# Reading a minibinder's interface with a GNAT acetyltransferase

The target is a GNAT family N-acetyltransferase from Streptomycetaceae, one of a group of enzymes that transfer acetyl groups from acetyl-CoA to their substrates. The site spans several strands and the loops and helices around them, with a mix of nonpolar and charged side chains.

Target sequence: MDYKIGTARPEDWARLRELRLDALRDPVARVAFIETYEDGLERSEESWRRRATPITEGGASTTVFAADADGSWVAMLALLDETADGTVPPQLHIVGVYTRPEYRGTGLAEELFRTAVNWAWDNTGAERVRLWVHGDNPRARAFYARLGFTPTGQTMAFPPRPDETEYELAMERPQS

The starting design is a 76-residue minibinder: MSELDREGFAAQRRLSAAAGGDYSAVKKILIAIGRSEDDREMTFTLADGTRITVPADDVRALRHIVRKYYWKRLLW

Backbone model:
């Protein structure tokens, strides 16, 4: 399967919106998201353009995506800018991970994450990249371990089902 | 993990249980707490009329974990 990986610009807002709405109504993926499909439908074009605006142009997050030969987005994740928070090391925070079913198990997700992590090191002062993984997801845990993410020791209740736990994983900036 | 972190996560479990799986309500409550500047008790009414009261100590602990761990994720 042919695809290319890039970072979103405000002009990509409609393609970002399309894939995000599909993720929010995917019965497997949507259980991990705080935002609902109805929330996504209510967002204005201006709001989607703001989400698509990268950190390097003053945005709150950078979206990394994969697109097929037709330019349709088939996977994405967002890097939230947490480099100015006073209580933690400067870091970026991965959210909104989604890959269309036909691209799962193809190596695309690994390439997407490696591109995102390299982007973080090349374009921000982040000392680490972090994410939350649901405790009952051993495939995702194994995937993140292969990429070099390790547990930080922090956990939290999963808000939709509070007797379930999310685990914080992080990857440290390589020393040079 | 700090004691305040542990208190905050325990408060999160109480809040989420009180909301009965109303995920949108939990999000709105956490955002309101993250914006709060004092530790006063806060009360919220859900769409079905259910009232949720968050005690002052829980407001303080929740604000701490929301700002430290969740803030940009919640607003995104």
């Amino acid at each position: 399967m042919d695809y290319k990986i890039g970072t979103a610009r405000p002009e990509d807002w409609a393609r970002l919106r399309e894939l995000r709405l599909d993720a929010l109504r995917d019965p497997v993926a949507r259980v991990a998201f705080i935002e609902t499909y109805e929330d996504g439908l209510e967002r204005s074009e201006e709001s989607w353009r703001r989400r698509a605006t990268p950190i390097t142009e003053g945005g709150a997050s950078t979206t990394v995506f994969a697109a097929d030969a037709d330019g349709s987005w088939v996977a994405m994740l967002a890097l939230l800018d947490e480099t100015a928070d006073g209580t933690v090391p400067p870091q970026l925070h991965i959210v909104g991970v989604y890959t269309r079913p036909e691209y799962r198990g193809t190596g695309l997700a690994e390439e997407l994450f490696r591109t995102a992590v390299n982007w973080a090191w090349d374009n921000t002062g982040a000392e680490r990249v972090r994410l939350w993984v649901h405790g009952d997801n051993p495939r995702a845990r194994a995937f993140y371990a292969r990429l070099g993410f390790t547990p930080t020791g922090q956990t939290m209740a999963f808000p939709p089902r509070p007797d379930e736990t999310e685990y914080e994983l992080a990857m440290e900036r390589p020393q040079s | 993990m700090s004691e305040l972190d542990r208190e905050g996560f325990a408060a999160q479990r109480r809040l989420s249980a009180a909301a009965g799986g109303d995920y949108s309500a939990v999000k709105k409550i956490l955002i309101a707490i993250g914006r709060s500047e004092d530790d006063r008790e806060m009360t919220f009414t859900l769409a079905d009329g259910t009232r949720i009261t968050v005690p002052a100590d829980d407001v303080r602990a929740l604000r701490h974990i929301v700002r430290k761990y969740y803030w940009k994720r919640l607003l995104w």

Every structure here is computed, as is every verdict on whether a mutation helps, hurts or makes no difference; nothing is measured. Each mutant is built on the best design so far, the incumbent, and compared with it.

## 1. R73G

Binder Arg73, in helix 4, rests against target Ile34 and His93 and forms a salt bridge with Glu166. What happens when glycine takes its place?

Prediction: The mutant ranks worse, and the starting design stays. Gly73 only grazes target Leu80. A few contacts appear elsewhere, but they apparently cannot make up for losing both the arginine's packing and its charge pair.

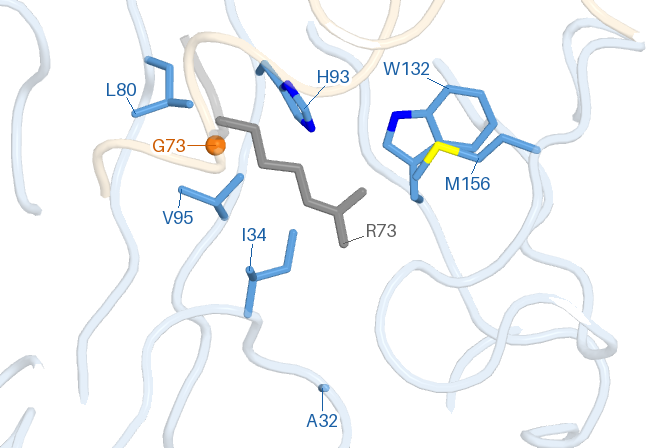
R73G near target Ile34, Leu80 and His93, with the old side chain in gray, the new residue in orange and target residues in blue. Throughout, dashed lines are the polar contacts of just the one model drawn; a bond that most other predictions lack is treated as absent in the text.

## 2. D5L

Binder Asp5, in helix 1, has no lasting contact with the target. Does a nonpolar leucine here make a difference?

Prediction: Predicted binding is essentially unchanged, and the mutation is not kept. Leu5 finds no partner on the target either, which probably explains why such different chemistry matters so little.

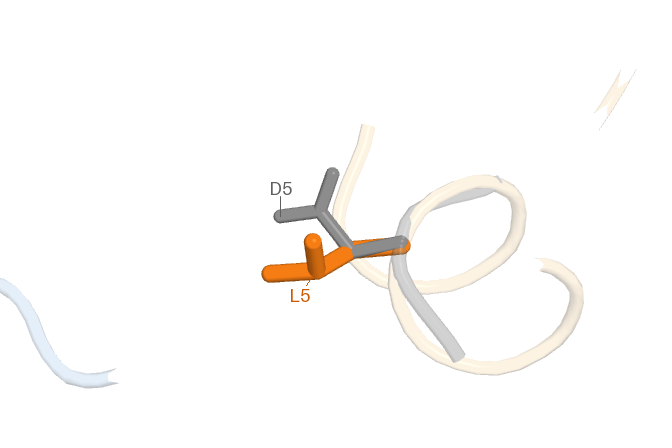
D5L, with the old binder overlaid on the new pose and no target residue near enough to draw.

## 3. F9I and I65V

Binder Phe9, in helix 1, lies against target Met156, while binder Ile65, in helix 3, makes no consistent target contact. How does the design fare with a smaller nonpolar residue at each?

Prediction: It ranks better and becomes the incumbent, carrying both mutations forward. Ile9 touches target Met156 and Ala157, and Val65 still has no regular partner. Binder Arg13 gains a salt bridge to target Asp163, while binder Lys27 and Leu74 lose touch with target Ile34. Because the mutations arrive together, neither can claim the gain alone.

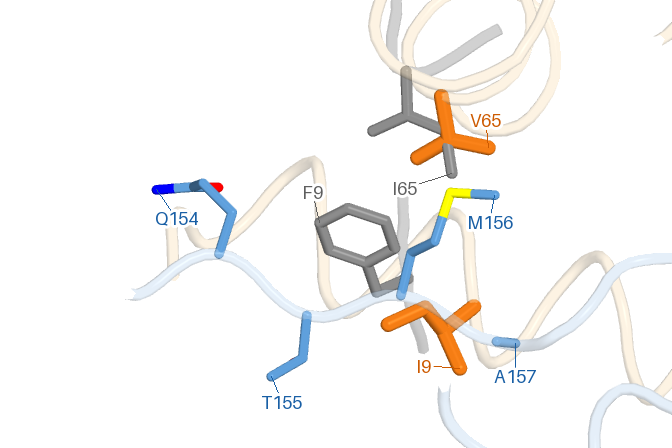
F9I and I65V, with the target stretch from Gln154 to Ala157.

## 4. Y69L

In the incumbent, Tyr69 of helix 3 contacts target Trp132, Gln154 and Met156, and hydrogen bonds to Gln154. What follows from trading its ring for leucine?

Prediction: The two designs rank about level, so Tyr69 stays. Leu69 still meets target Trp132 and Gln154, and its backbone hydrogen bonds to target Arg130. Binder Gln12 and Arg13 pick up contacts with target Ala157, but the salt bridge to Asp163 goes. The gains and losses plausibly cancel.

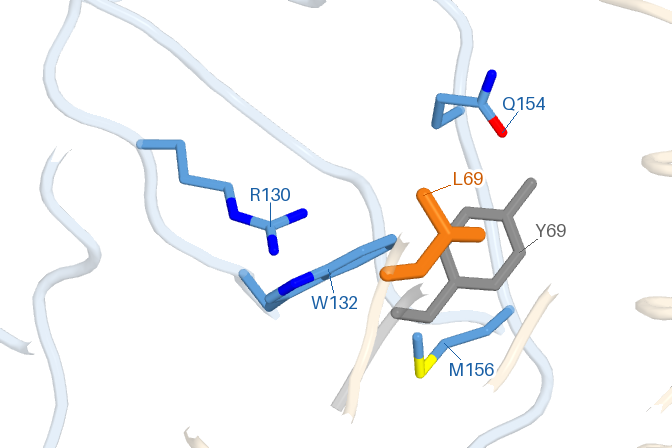
Y69L beside target Arg130, Trp132, Gln154 and Met156.

## 5. W76I

Trp76, the binder's C-terminal residue, sits among target Arg20, Arg51, Ala78, Leu80, Val95 and Gly96. It hydrogen bonds to target Ser61 and, through its backbone, to Arg43 and Arg51. How does isoleucine do in this pocket?

Prediction: Predicted binding is sharply reduced, and the incumbent holds. The mutant has no reliable pose, so its contacts cannot be described. Isoleucine is hydrophobic, but it probably cannot fill the space of the broad indole ring, and its side chain cannot donate a hydrogen bond.

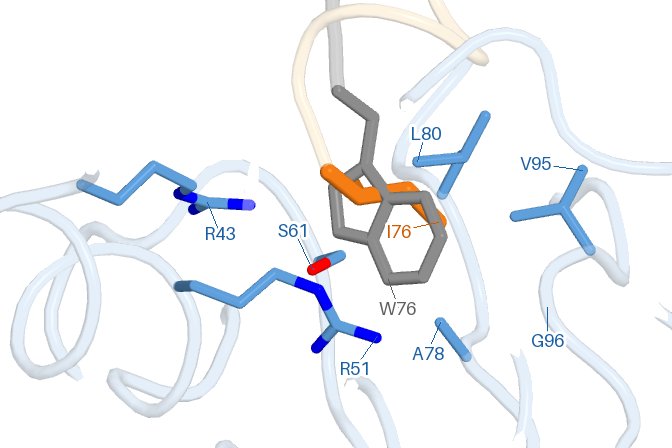
W76I among target Arg51, Ser61, Ala78, Leu80 and Val95.

## 6. R73Y

The incumbent's Arg73 lies along target Ile34, His93 and Val95 and pairs with Glu166. What does an aromatic side chain do here?

Prediction: This mutant ranks far worse and is dropped. Tyr73 keeps all three packing partners and adds target Met156, but the salt bridge is gone. Extra packing seems a poor substitute for the charge, and a rigid ring may also fit less easily than a flexible arginine.

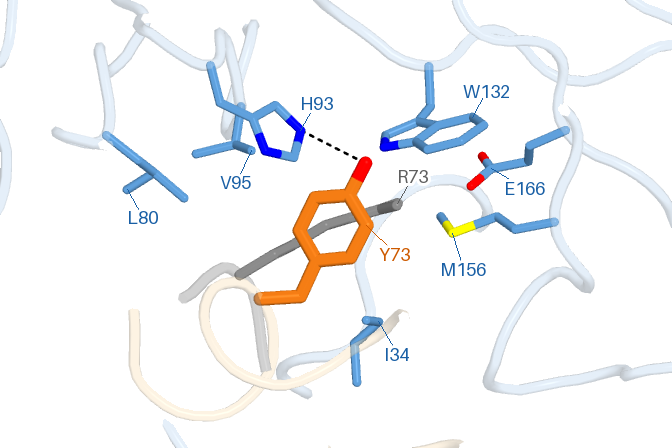
R73Y with target Ile34, His93, Val95, Met156 and Glu166.

## 7. K72E and R73G

Binder Lys72, in helix 4, touches target Leu80 and hydrogen bonds to the backbone of Asp81. Its neighbor Arg73 contacts target Ile34, His93, Val95 and Glu166. What if they become glutamate and glycine?

Prediction: The pair greatly reduces predicted binding, and neither mutation is kept. No trustworthy pose emerges. Removing two positive charges and adding a negative one near acidic target residues is likely unfavorable. R73G already hurts on its own, but that is in the starting design, so the share due to K72E is uncertain.

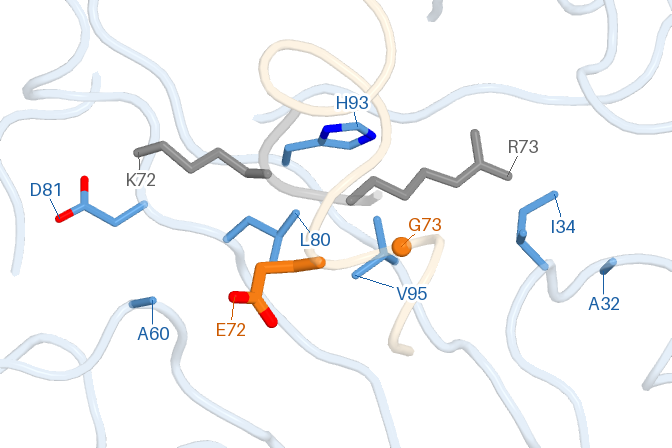
K72E and R73G near target Ile34, Leu80, Asp81 and His93.

## 8. Q12V and R73L

Binder Gln12, in helix 1, only brushes target Ala157, Pro159 and Pro162, while binder Arg73 combines packing with its bridge to target Glu166. How do two branched nonpolar residues compare?

Prediction: The mutant ranks worse, leaving the incumbent in place. Val12 settles against target Pro162, and Leu73 against target Ile34, Leu80 and Val95. The missing salt bridge is a natural suspect, given the other replacements of Arg73, though the effect of Q12V cannot be separated out.

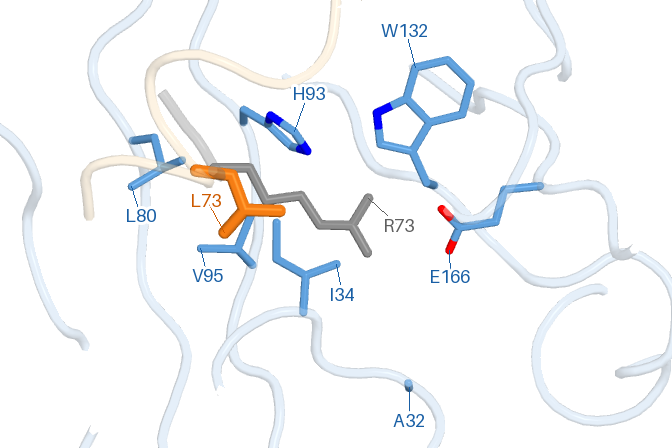
R73L with target Ile34, Leu80, Val95 and Glu166.

## 9. K72Y

Binder Lys72 leans on target Leu80 and donates a hydrogen bond to the Asp81 backbone. What comes of putting tyrosine here?

Prediction: Predicted binding is reduced, so Lys72 remains. Tyr72 contacts target His93 and Val95 instead, and the binder moves on the target. Among other changes, binder Lys27 loses its salt bridge to target Asp39, and binder Ser16 leaves target Pro162. The lysine may help set the binder's position, which would explain why replacing it affects other helices.

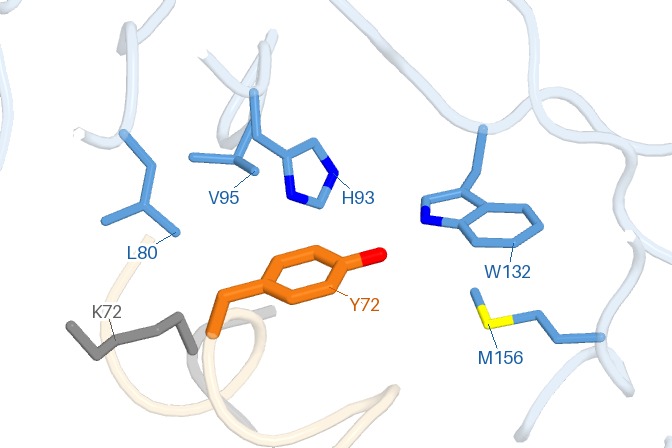
K72Y near target Leu80, His93 and Val95, with the old binder overlaid on the new pose.

## 10. Y70F

Binder Tyr70, in the loop between helices 3 and 4, rests on target Met156 and Pro159. Phenylalanine is the same side chain without the hydroxyl. Does that one group matter?

Prediction: Predicted binding is greatly improved, and this mutant is the new incumbent. Phe70 keeps the contact with target Pro159 but not Met156, and binder Lys72 gains one with target Glu82. These small shifts do not explain so large a gain. One possibility is that a hydroxyl is costly to strip of water beside this largely nonpolar patch.

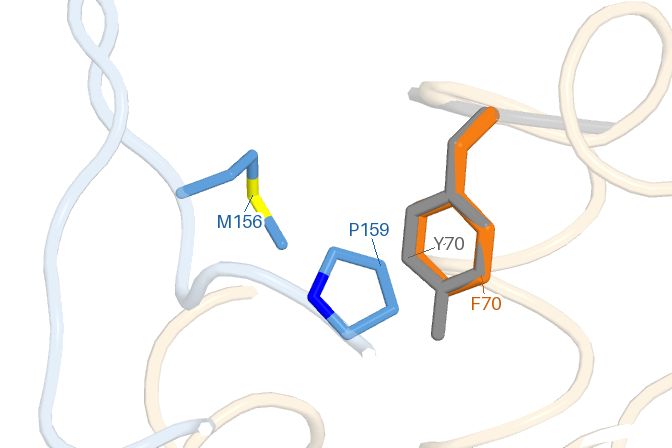
Y70F beside target Met156 and Pro159.

## 11. I9F

Binder Ile9 contacts target Met156 and Ala157. With Val65 and Phe70 now in the binder, what does a return to phenylalanine do?

Prediction: The reversal ranks better and is carried forward. Phe9 touches the same two residues, and its larger ring may cover them more fully. Binder Phe70 now reaches target Met156, and binder Arg73 hydrogen bonds to the backbone of target Ala32, although binder Val65 and Tyr69 each lose a packing contact.

This hints that I65V drives the gain in mutant 3, but the preference at position 9 could also depend on having Phe70.

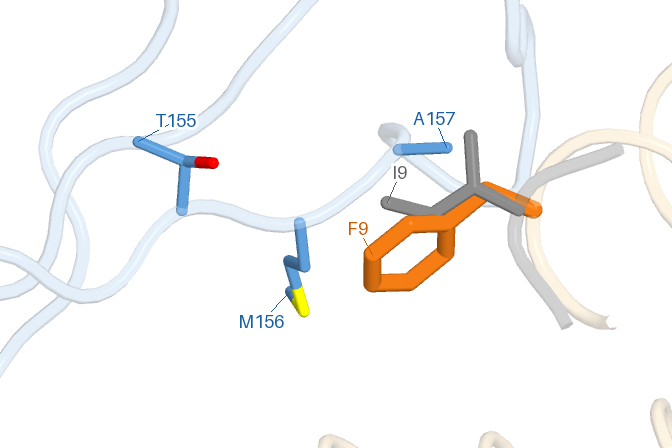
I9F with target Thr155, Met156 and Ala157.

## 12. T43E and F70Y

Binder Thr43, in strand 1, has no persistent target contact, and binder Phe70 lies on target Met156 and Pro159. What is the effect of adding a charge to the first and a hydroxyl to the second?

Prediction: Together they reduce predicted binding, and both are discarded. Glu43 does not engage the target. Tyr70 keeps both contacts and even hydrogen bonds to the backbone of target Ala157, while binder Arg73 loses its bond to target Ala32. The result agrees with mutant 10 and suggests that a new hydrogen bond need not repay the cost of burying a polar group, though T43E may contribute.

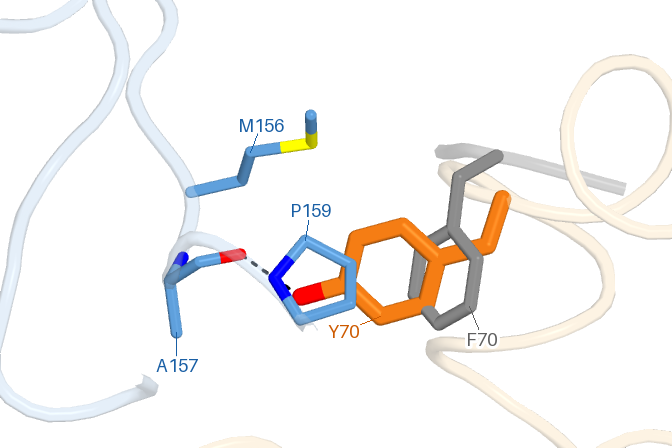
F70Y with target Met156, Ala157 and Pro159.

## 13. W76D

Binder Trp76 touches target Ala78, Leu80 and Val95, but also three target arginines: Arg20, Arg43 and Arg51. How does a negatively charged aspartate fare among them?

Prediction: It ranks far worse, and the tryptophan stays. Asp76 forms a salt bridge with target Arg51, touches Leu80 and keeps the backbone bond to Arg43. However, it loses Arg20, Ser61, Ala78, Val95 and Gly96. Taken with W76I, this suggests that the pocket needs filling, and that neither a matching charge nor hydrophobicity alone is enough.

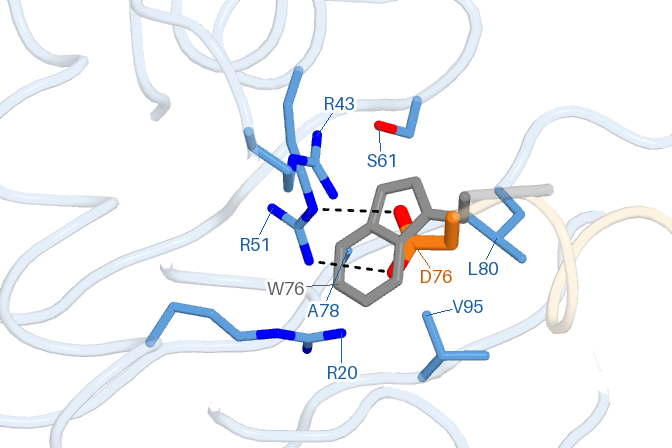
W76D among target Arg20, Arg43, Arg51, Ser61 and Leu80.

## 14. P55T

Binder Pro55 sits in a loop and makes no sustained contact with the target. What happens when it becomes threonine?

Prediction: The mutant ranks worse and is set aside. Thr55 has no target partner either, so the contacts offer no explanation. Proline restricts the backbone, and it may help this loop hold its shape.

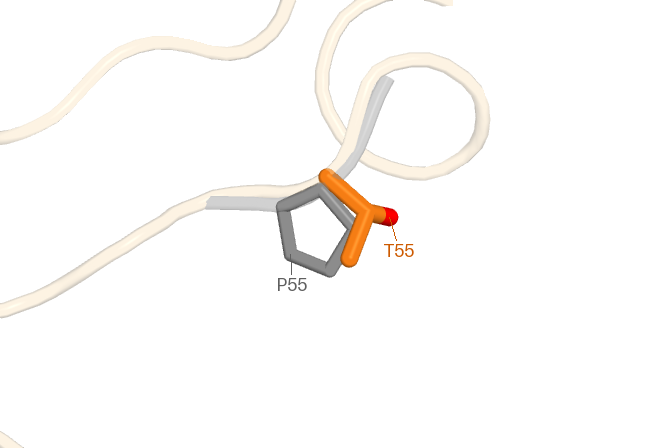
P55T, with the old binder superimposed on the new pose and no target residue close enough to show.

## 15. F9Y

Binder Phe9 covers target Met156 and Ala157. What does a hydroxyl on this ring change?

Prediction: Predicted binding is reduced, and the incumbent keeps Phe9. Tyr9 retains both contacts and adds a hydrogen bond to the backbone of target Thr155. As at position 70, that bond may be worth less than the interactions with water that the hydroxyl gives up.

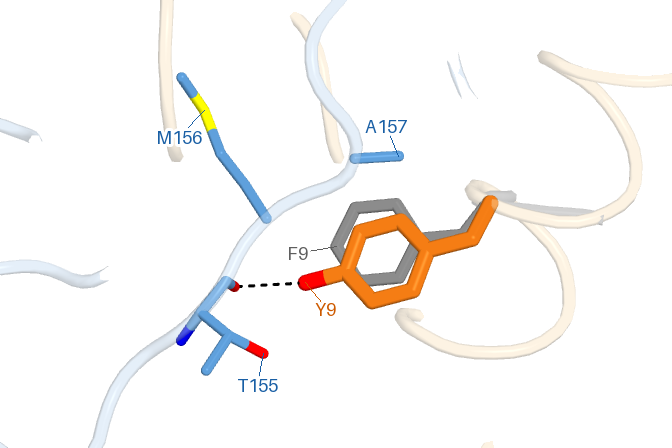
F9Y beside target Thr155, Met156 and Ala157.

## The best design

Mutant 11 is the best overall. It ranks far better than the starting design, and its interface is predicted with confidence. Since position 9 returns to phenylalanine, it differs from the start only by I65V and Y70F.

Final sequence: MSELDREGFAAQRRLSAAAGGDYSAVKKILIAIGRSEDDREMTFTLADGTRITVPADDVRALRHVVRKYFWKRLLW

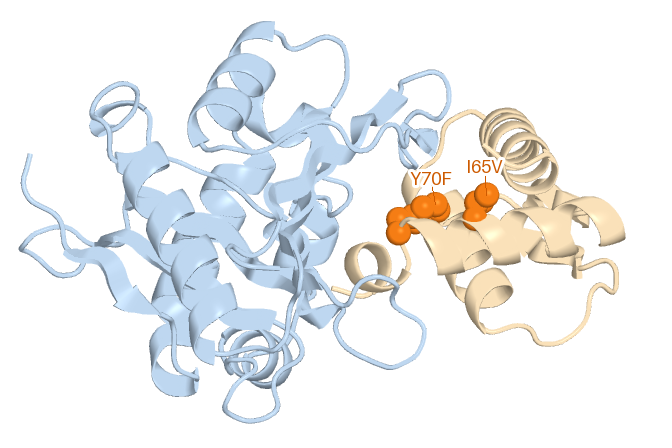
The whole final complex, with the target in pale blue, the binder in pale orange and the side chains changed by I65V and Y70F as orange spheres.

## What this target wants from a binder

At the binder's C-terminal end, the predictions favor a large aromatic anchor and two long, positive side chains. Trp76 fills the pocket around target Ala78, Leu80 and Val95 and hydrogen bonds to Ser61. Binder Arg73 lies across target Ile34, His93 and Val95 while pairing with Glu166, and binder Lys72 bonds to the backbone of target Asp81. Every mutant that replaces one of these three ranks worse.

Along the target stretch from Met156 to Pro159, the predictions favor plain aromatic rings, with phenylalanine at binder positions 9 and 70. Binder position 69 is more tolerant, accepting leucine about as well as tyrosine. The final model also pairs binder Arg13 with target Asp163 and binder Lys27 with target Asp39, though no mutant tests these bridges directly.

The predictions argue against shrinking Trp76, giving up the charges at 72 and 73 for more packing, or adding hydroxyls at 9 and 70, even when they find a hydrogen bond. They also favor keeping binder Pro55, a reminder that a residue away from the interface is not always free to change.